# Interface Mutations in a Minibinder Directed at a Clostridiaceae Helix-Turn-Helix Protein

The surface covered by the binder was a largely hydrophobic patch, formed by several helices and their adjoining loops and bordered by polar and charged side chains. It belonged to a helix-turn-helix type 11 domain-containing protein from Clostridiaceae, and the sequence used may represent a single domain.

Target sequence: MSKIGISLKILNILLDENIHKTDEISEKVEIPKRIVRWYINGLLEAGMYIESFTGRYGGYVLKKEYCQNNVYKLLTSKSNIKNSAT

Starting binder, 69 residues: MSEEDKNVMLMAAIALMPPSVAEKVIKLKKGGSKKEIEKFLERVAKEYADDLGKIIDLTVELIREVLYQ

In silico complex, binder last:
Amino acid sequence: MSKIGISLKILNILLDENIHKTDEISEKVEIPKRIVRWYINGLLEAGMYIESFTGRYGGYVLKKEYCQNNVYKLLTSKSNIKNSAT
Amino acid sequence: MSEEDKNVMLMAAIALMPPSVAEKVIKLKKGGSKKEIEKFLERVAKEYADDLGKIIDLTVELIREVLYQ
Repeated sequence: MSKIGISLKILNILLDENIHKTDEISEKVEIPKRIVRWYINGLLEAGMYIESFTGRYGGYVLKKEYCQNNVYKLLTSKSNIKNSAT
Repeated sequence: MSEEDKNVMLMAAIALMPPSVAEKVIKLKKGGSKKEIEKFLERVAKEYADDLGKIIDLTVELIREVLYQ
């Protein structure tokens, strides 16, 4: 599975907006725990809003409402895209 | 999967792909023909299919939806 595929698989786990422990993510996507953090950082750079928590109950939670990036915003702006086609 | 979930997945996929992919999507949305769009979507699906399967198929379909709005 490519880097993009693993990233999207992790994101798919986070879509329910519950906290997911690093061990749980590691087991589900079959990658080492330290590598999970690498992928989370890539998702942050991609505009995903992911809060991280440390300690025994630590893990990651996605907040879908705050996810954004400028390329996606441009691509999904229906009125702007149609209006700029003059 | 909900529409919000699909949109979040598309957002991430576009940003994680090489910048040339996003540049092509923007160009095609501005003035791409159906033939140009379908050829591009076929290339994206083919290039990323080996490791991504269902997730890339979903991503390609979401990009198609954006391009044909």

In the starting model, the binder's first helix lay across target Leu8, Leu11, Leu15, Ala46 and Met48, with target Lys64 and Tyr72 alongside. Its second helix met target Leu74 and Leu75, while its third and fourth helices reached the target's N-terminal region. All structures and outcomes described here were computed rather than measured. Each variant was made from, and compared with, the best design at that point, termed the baseline. All mutations were in the binder.

## 1. Asp5 to Leu

Asp5, in the first helix, lay against target Leu15 and formed a salt bridge with target Lys64. When the Leu variant was assessed against the baseline, its predicted binding was far worse. The binder could not be placed reliably on the target. Leucine cannot pair with a lysine's charge, so loss of the salt bridge was a plausible cause, and Asp5 was retained.

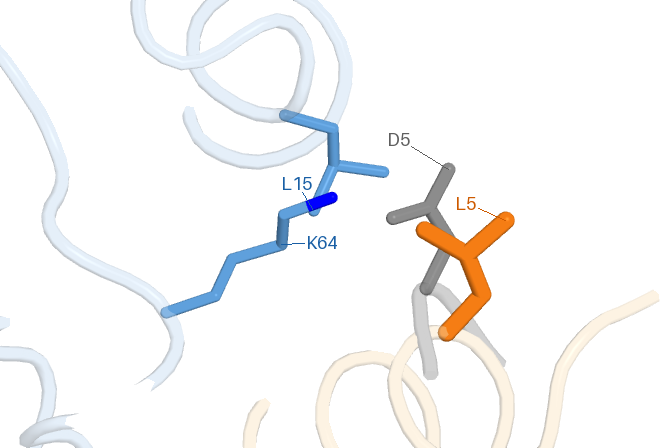
Asp5 to Leu, overlaid on the earlier pose, with the old side chain in gray, the new one in orange and target Leu15 and Lys64 in blue. Dashes in these pictures mark polar contacts in a single prediction; the text goes by what most predictions agree on, which may be fewer bonds.

## 2. Met9 to Gly

Met9, a turn further along, rested on target Leu8, Leu11, Asn12 and Leu15. The computed effect of Gly was a large reduction in binding, and the baseline stood. No dependable model of the complex emerged. Glycine removes the side chain and favors helices poorly, so it probably both emptied part of the interface and loosened the first helix.

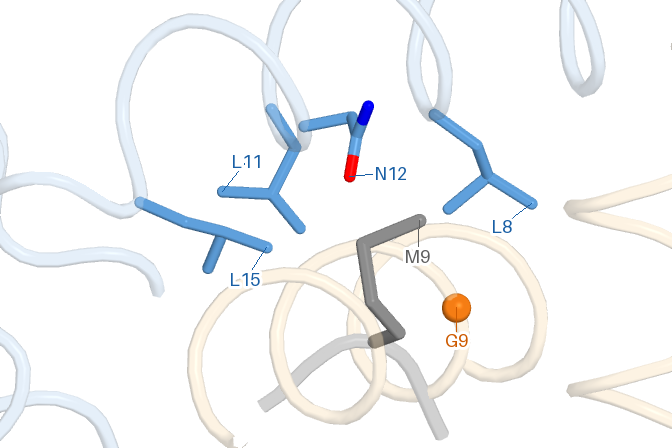
Met9 to Gly, overlaid on the earlier pose, with target Leu8, Leu11, Asn12 and Leu15.

## 3. Met11 to Phe, Ile26 to Phe and Leu52 to Val

Met11, in the first helix, contacted target Met48, Cys67, Gln68 and Tyr72 and made a backbone hydrogen bond to target Asn69. Ile26, in the second helix, met target Leu74 and Leu75, and Leu52, in the third, met target Ile4. Together the mutations were predicted to be roughly neutral for binding, and they were not kept.

The binder shifted on the target. Phe11 lay on target Gly47, Met48 and Val71, Phe26 kept the same leucine partners, and Val52 met target Met1 and Gly5. Binder Leu16 left target Ile4, while the fourth helix gained contacts with target Leu8 and Asn12. The new packing apparently compensated for what was lost.

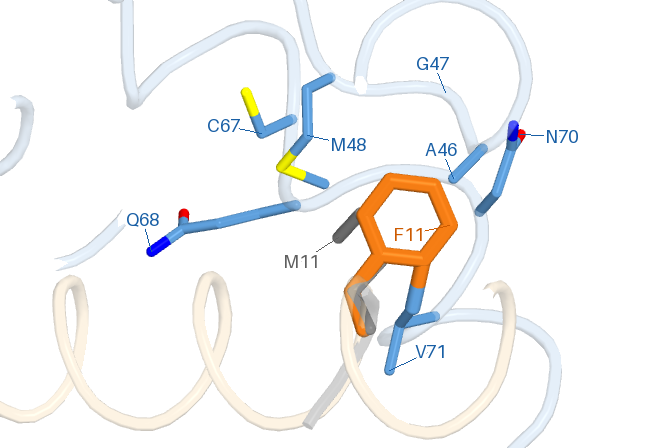
Met11 to Phe among target residues including Gly47, Met48, Cys67, Gln68 and Val71.

## 4. Met11 to Ile, Leu16 to Gln and Asp51 to Asn

Met11 occupied its site by target Met48 and Tyr72, Leu16 at the end of the first helix touched target Ile4 and Ala46, and Asp51 in the third helix touched target Ser2. Given these mutations, the variant was expected to fall far short of the baseline in binding, and it was discarded. Its position on the target was uncertain. A polar glutamine may have suited the hydrophobic surroundings of position 16 poorly, although the effects could not be separated.

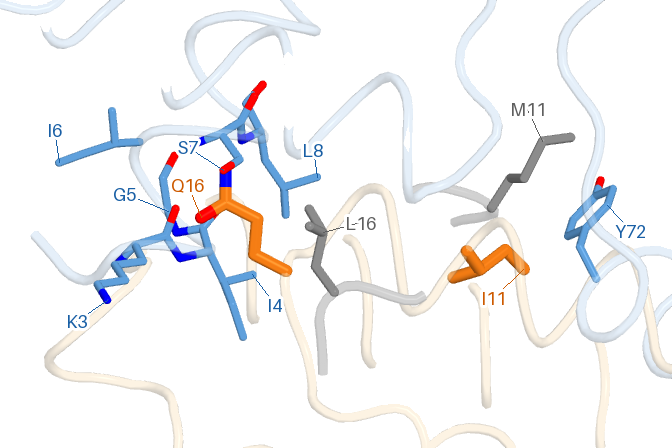
Met11 to Ile and Leu16 to Gln, overlaid on the earlier pose, with target Lys3 through Leu8 and Tyr72.

## 5. Val8 to Glu

Val8, in the first helix, sat among target Leu11, Leu15, Met48 and Lys64. The Glu variant was compared with the baseline, and its modelled binding was judged far worse, so Val8 stayed. No trustworthy bound arrangement was found. The cost of burying a carboxylate among hydrophobic side chains probably outweighed any attraction to the nearby lysine.

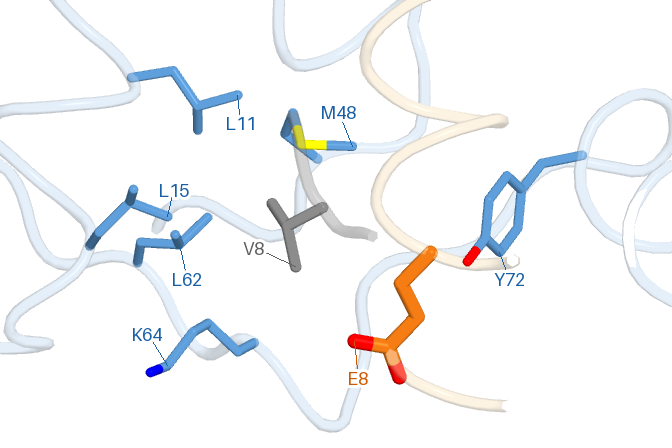
Val8 to Glu, overlaid on the earlier pose, with target residues including Leu11, Leu15, Met48 and Lys64.

## 6. Glu4 to Lys, Asn7 to Asp and Lys54 to Glu

In the first helix, Glu4 formed a salt bridge with target Lys64, and Asn7 lay against target Tyr72 and hydrogen-bonded to it. Lys54, in a loop, had no consistent partner on the target. The predicted effect of the combined mutations was a large improvement in binding, and this variant became the baseline.

Lys4 still touched target Lys64, without the salt bridge, and Asp7 kept the hydrogen bond. Glu54 made no steady contact in this model, while binder Met11 gained packing against target Asn69. These modest changes did not explain the size of the gain, and this comparison could not assign it to one mutation.

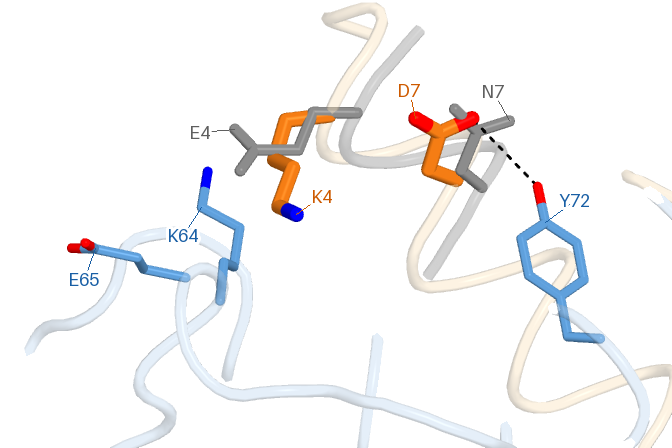
Glu4 to Lys and Asn7 to Asp, with target Lys64, Glu65 and Tyr72.

## 7. Leu16 to Val, Met17 to Ile and Asp51 to Tyr

Leu16 contacted target Ile4, Leu8 and Ala46. Met17, in the following loop, grazed target Ile4, and Asp51 lightly touched target Ser2, Ile4 and Gly5. The set was predicted to be strongly detrimental to binding and was dropped. The complex could not be modelled with confidence. The shorter, β-branched valine may have filled its site poorly, but either accompanying mutation could have contributed.

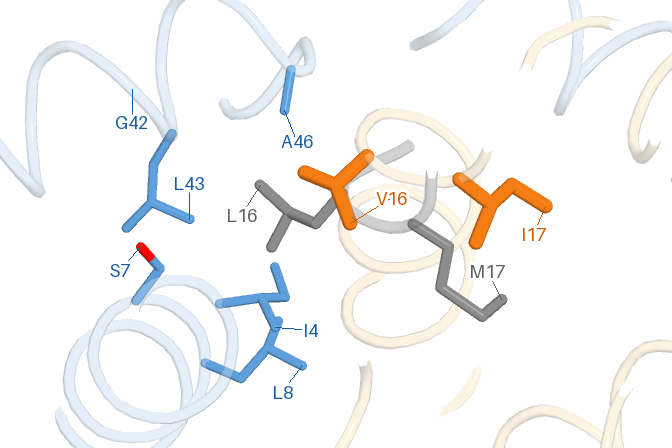
Leu16 to Val and Met17 to Ile, with target residues including Ile4, Leu8 and Ala46.

## 8. Asp5 to Tyr, Lys29 to Glu and Leu52 to Phe

Asp5 paired with target Lys64 and touched target Leu15, Lys29 in the second helix brushed target Leu75, and Leu52 rested on target Ile4. With these mutations, binding was expected to fall well below that of the baseline, which was retained. The model gave no reliable contacts. Removing Asp5 had already been costly in variant 1 and may have sufficed here, leaving the other effects unknown.

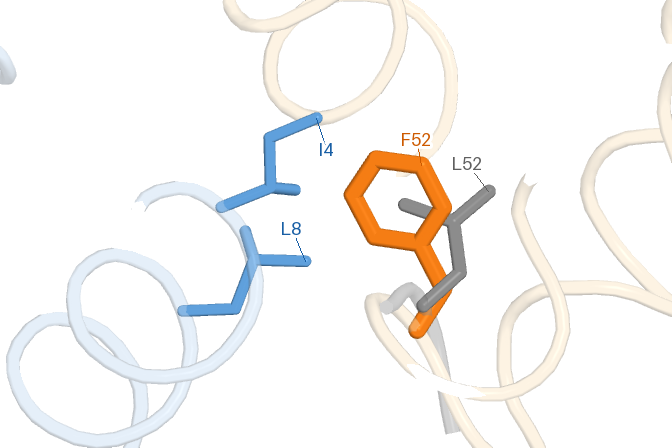
Leu52 to Phe, overlaid on the earlier pose, with target Ile4 and Leu8.

## 9. Lys4 to Glu

This mutation restored the starting residue at position 4, where Lys4 lay against target Lys64. Assessed against the baseline, the variant had worse predicted binding, and Lys4 was kept.

Glu4 regained the salt bridge with target Lys64, so the direct contacts did not account for the decline. One possibility was that the neighboring target Glu65 made a positive charge preferable here. The reversion indicated that Lys4 had supplied at least part of the gain in variant 6.

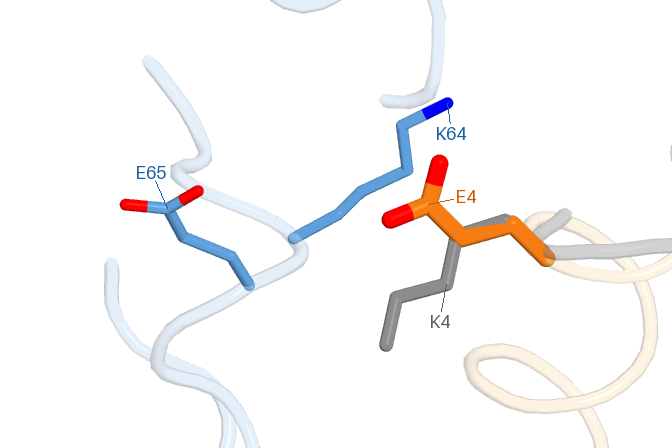
Lys4 to Glu beside target Lys64 and Glu65.

## 10. Met1 to Thr

The binder's N-terminal Met1 made only glancing contact with target Asn12. The modelled effect of Thr was a reduction in binding, and the mutation was not adopted. Thr1 made similarly faint contact with target Lys64. Such marginal interactions offered no clear explanation.

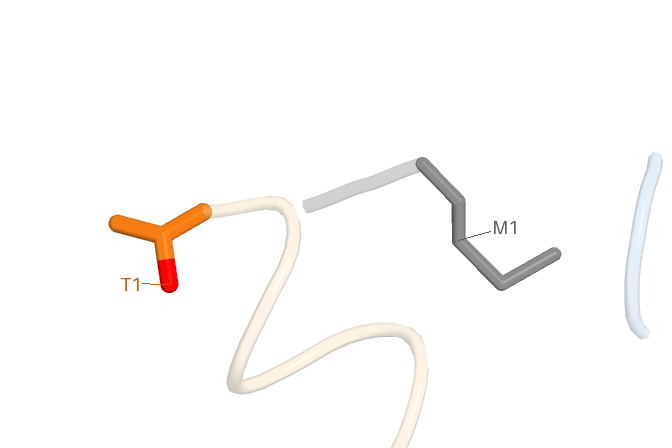
Met1 to Thr, with the old binder overlaid on the new pose and no target residue near enough to be drawn.

## 11. Ile14 to Leu

Ile14, late in the first helix, contacted target Val71 and Leu75. Its mutation to Leu was predicted to benefit binding, and the variant became the new baseline.

Leu14 stayed on target Val71 but no longer packed against target Leu75, so the contacts alone did not explain the gain. Leucine is the same size as isoleucine but lacks the β-branch, and it may have suited the helix better or met the valine with less strain.

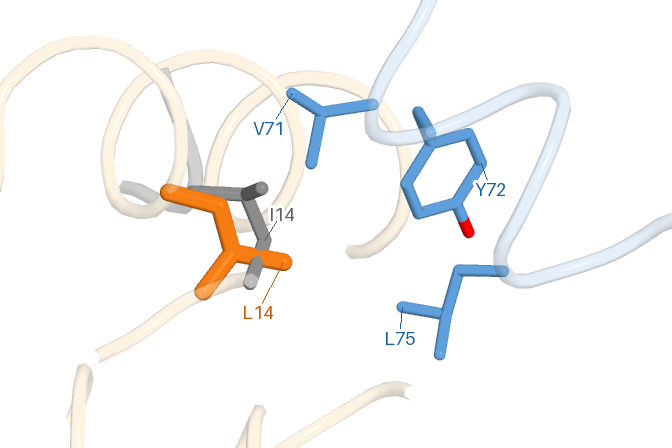
Ile14 to Leu, with target Val71, Tyr72 and Leu75.

## 12. Asp7 to Asn

Asp7, which lay against target Tyr72 and hydrogen-bonded to it, was returned to the starting Asn. The variant was expected to roughly equal the baseline in binding, and Asp7 remained. Asn7 preserved both interactions. Either side chain can accept a hydrogen bond from tyrosine, which suggested that the charge at position 7 mattered little.

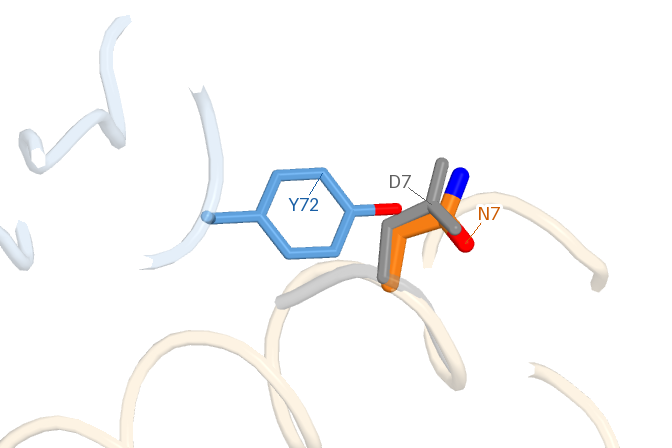
Asp7 to Asn beside target Tyr72.

## 13. Ser2 to Glu

Binder Ser2, just before the first helix, scarcely reached target Lys64. The Glu variant was evaluated against the baseline, and its computed binding was about equivalent, so it was not carried forward. Glu2 found no lasting partner on the target and probably remained exposed to solvent.

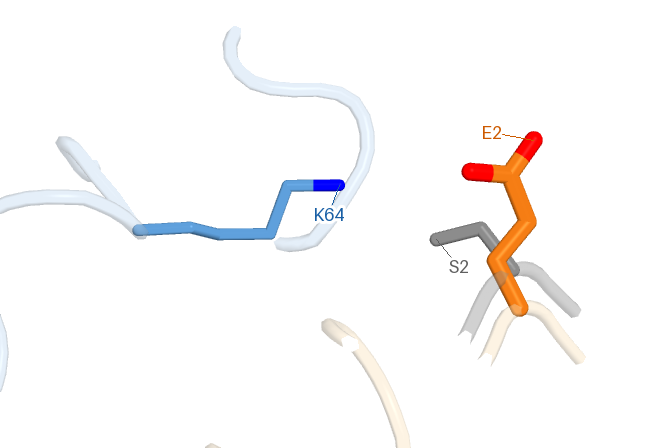
Binder Ser2 to Glu, with target Lys64.

## 14. Lys4 to Tyr, Val8 to Asp and Met9 to Val

Lys4 touched target Lys64, Val8 was surrounded by target Leu11, Leu15, Met48, Lys64 and Cys67, and Met9 lay along the target helix from Leu8 to Leu15. The predicted effect of mutating all three was a large reduction in binding, leaving the baseline unchanged. No convincing complex was obtained. Asp8 resembled the acidic substitution of variant 5 and was a likely contributor, although shortening Met9 and removing Lys4 may also have mattered.

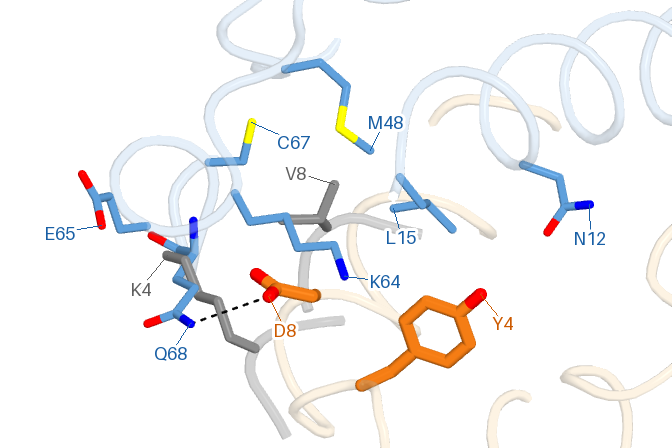
Val8 to Asp and Lys4 to Tyr, with target residues including Leu15, Met48, Lys64 and Cys67.

## 15. Asp51 to Tyr

In the current baseline, Asp51 rested on target Ser2, and its backbone hydrogen-bonded with target Ser2 and Gly5. Tyr was predicted to be detrimental to binding and was not kept.

Tyr51 retained a backbone hydrogen bond to target Ser2 and added packing against target Ile4, but the bonds between the two main chains disappeared. The bulky ring may have hindered close approach to the target's N-terminus. The decline was smaller than in variant 7, hinting that the mutations at positions 16 or 17 had added to that loss, although the baselines differed.

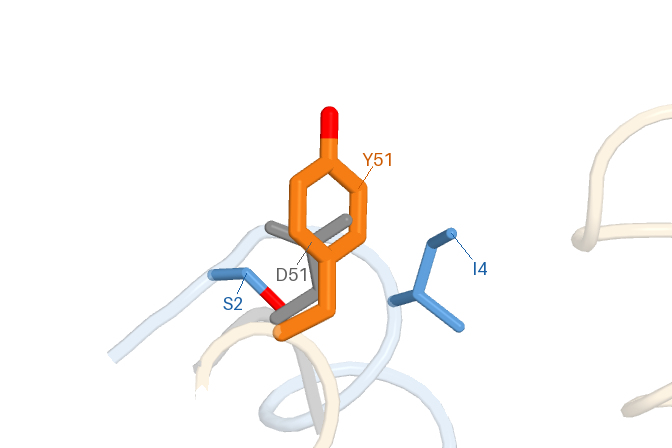
Asp51 to Tyr, with target Ser2 and Ile4.

## 16. Met11 to Leu, Leu14 to Ala and Ile55 to Asn

Met11 contacted target Met48, Tyr72 and the target loop from Cys67 to Asn69. Leu14 met target Val71, and Ile55, in the fourth helix, met target Leu8. Given these mutations, the variant was expected to bind far less well than the baseline, and it was set aside. Its binding geometry was unresolved. Reshaping one hydrophobic side chain, truncating another and making a third polar probably removed too much packing, though none could be singled out.

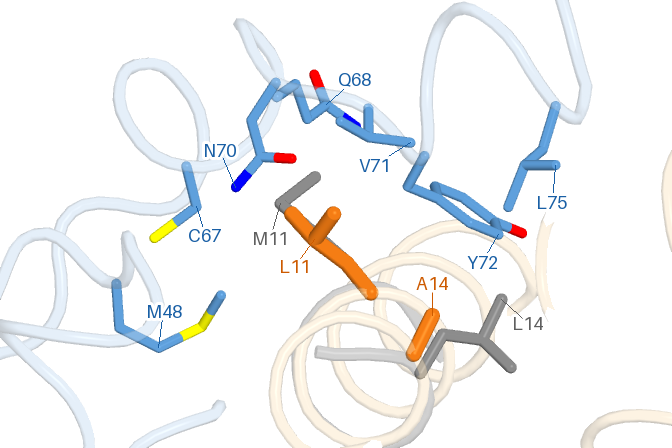
Met11 to Leu and Leu14 to Ala, with target residues including Met48, Cys67, Val71 and Tyr72.

## 17. Leu16 to Ile, Lys30 to Trp and Ile55 to Leu

Leu16 lay on target Ile4, Leu8 and Ala46, and Ile55 on target Leu8, whereas Lys30 in the second helix had no regular target contact. Set against the baseline, the variant's predicted binding was judged about the same, and the baseline was kept.

Ile16 still met target Ile4 and Ala46, Leu55 stayed on target Leu8, and Trp30 just reached target Lys78. Binder Tyr48 gained contact with target Ile4, and binder Asp51 gained a hydrogen bond to target Ser2. Meanwhile, binder Met9 left target Leu8, and the baseline's salt bridge between binder Glu54 and target Lys9 was lost. Exchanging leucine and isoleucine conserved size and hydrophobicity, and the small rearrangements presumably balanced.

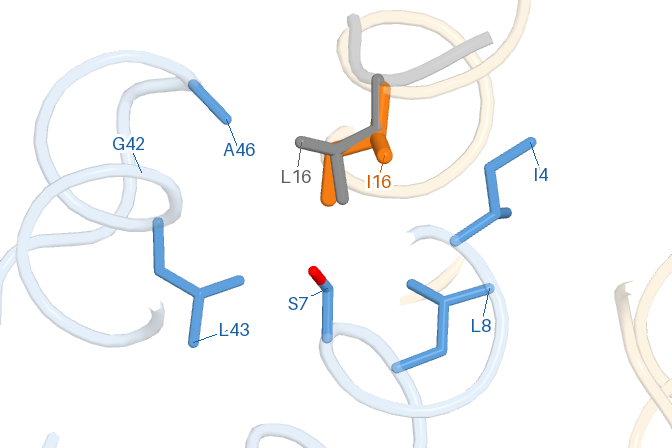
Leu16 to Ile, with target residues including Ile4, Leu8 and Ala46.

## 18. Val25 to Ala

Val25, in the second helix, sat against target Leu75. The computed effect of Ala was a large reduction in binding, and Val25 was retained.

Ala25 still touched target Leu75, which gained packing from binder Leu14 and a hydrogen bond to its backbone from binder Lys29. Binder Tyr48 reached target Ile4, and binder Glu54 lost its salt bridge with target Lys9. Variant 17 had lost that bridge without a net penalty, so the contacts did not readily explain the result. The bulk of valine may have been needed to support the packing around target Leu75.

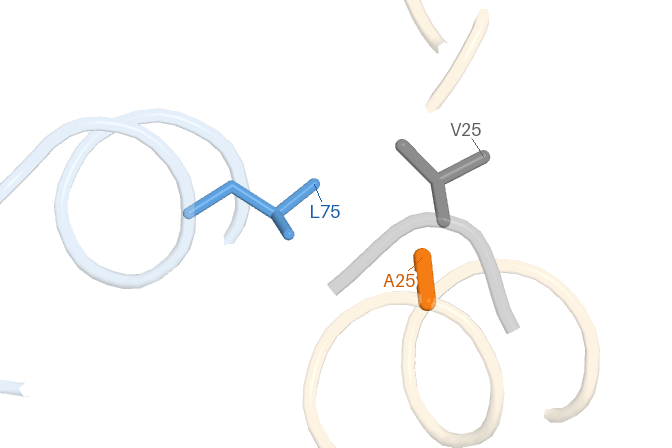
Val25 to Ala beside target Leu75.

## The final design and the preferences of the target

The best design overall was variant 11, which carried Glu4 to Lys, Asn7 to Asp, Ile14 to Leu and Lys54 to Glu. Its predicted binding was far better than that of the starting design, and its interface was modelled with confidence.

Final binder: MSEKDKDVMLMAALALMPPSVAEKVIKLKKGGSKKEIEKFLERVAKEYADDLGEIIDLTVELIREVLYQ

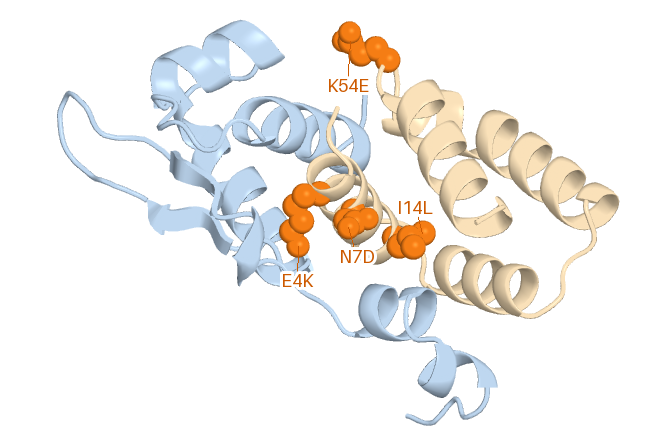
The whole final complex, with the target in pale blue, the binder in pale orange and the side chains that differ from the start as orange spheres.

The predictions favored a first helix with a continuous hydrophobic face. Binder Val8 and Met9 covered the patch around target Leu11 and Leu15, and single mutations supported an uncharged, nonpolar residue at position 8 and a substantial side chain at position 9. Leu was preferred to Ile at binder position 14, against target Val71, and Val to Ala at position 25 in the second helix, against target Leu75. Binder positions 11, 16, 26, 52 and 55 accepted some hydrophobic alternatives, although these were tested only in combination.

At the polar rim, the models favored binder Asp5 paired with target Lys64, Lys over Glu at position 4, and Asp over Tyr at position 51, beside the target's N-terminus. Either Asp or Asn served at binder position 7, opposite target Tyr72, while the contribution of binder Glu54 was never isolated. The predictions argued most strongly against placing an acid at position 8, cutting back the side chains at positions 9 and 25, and exchanging Asp5 for a hydrophobic residue.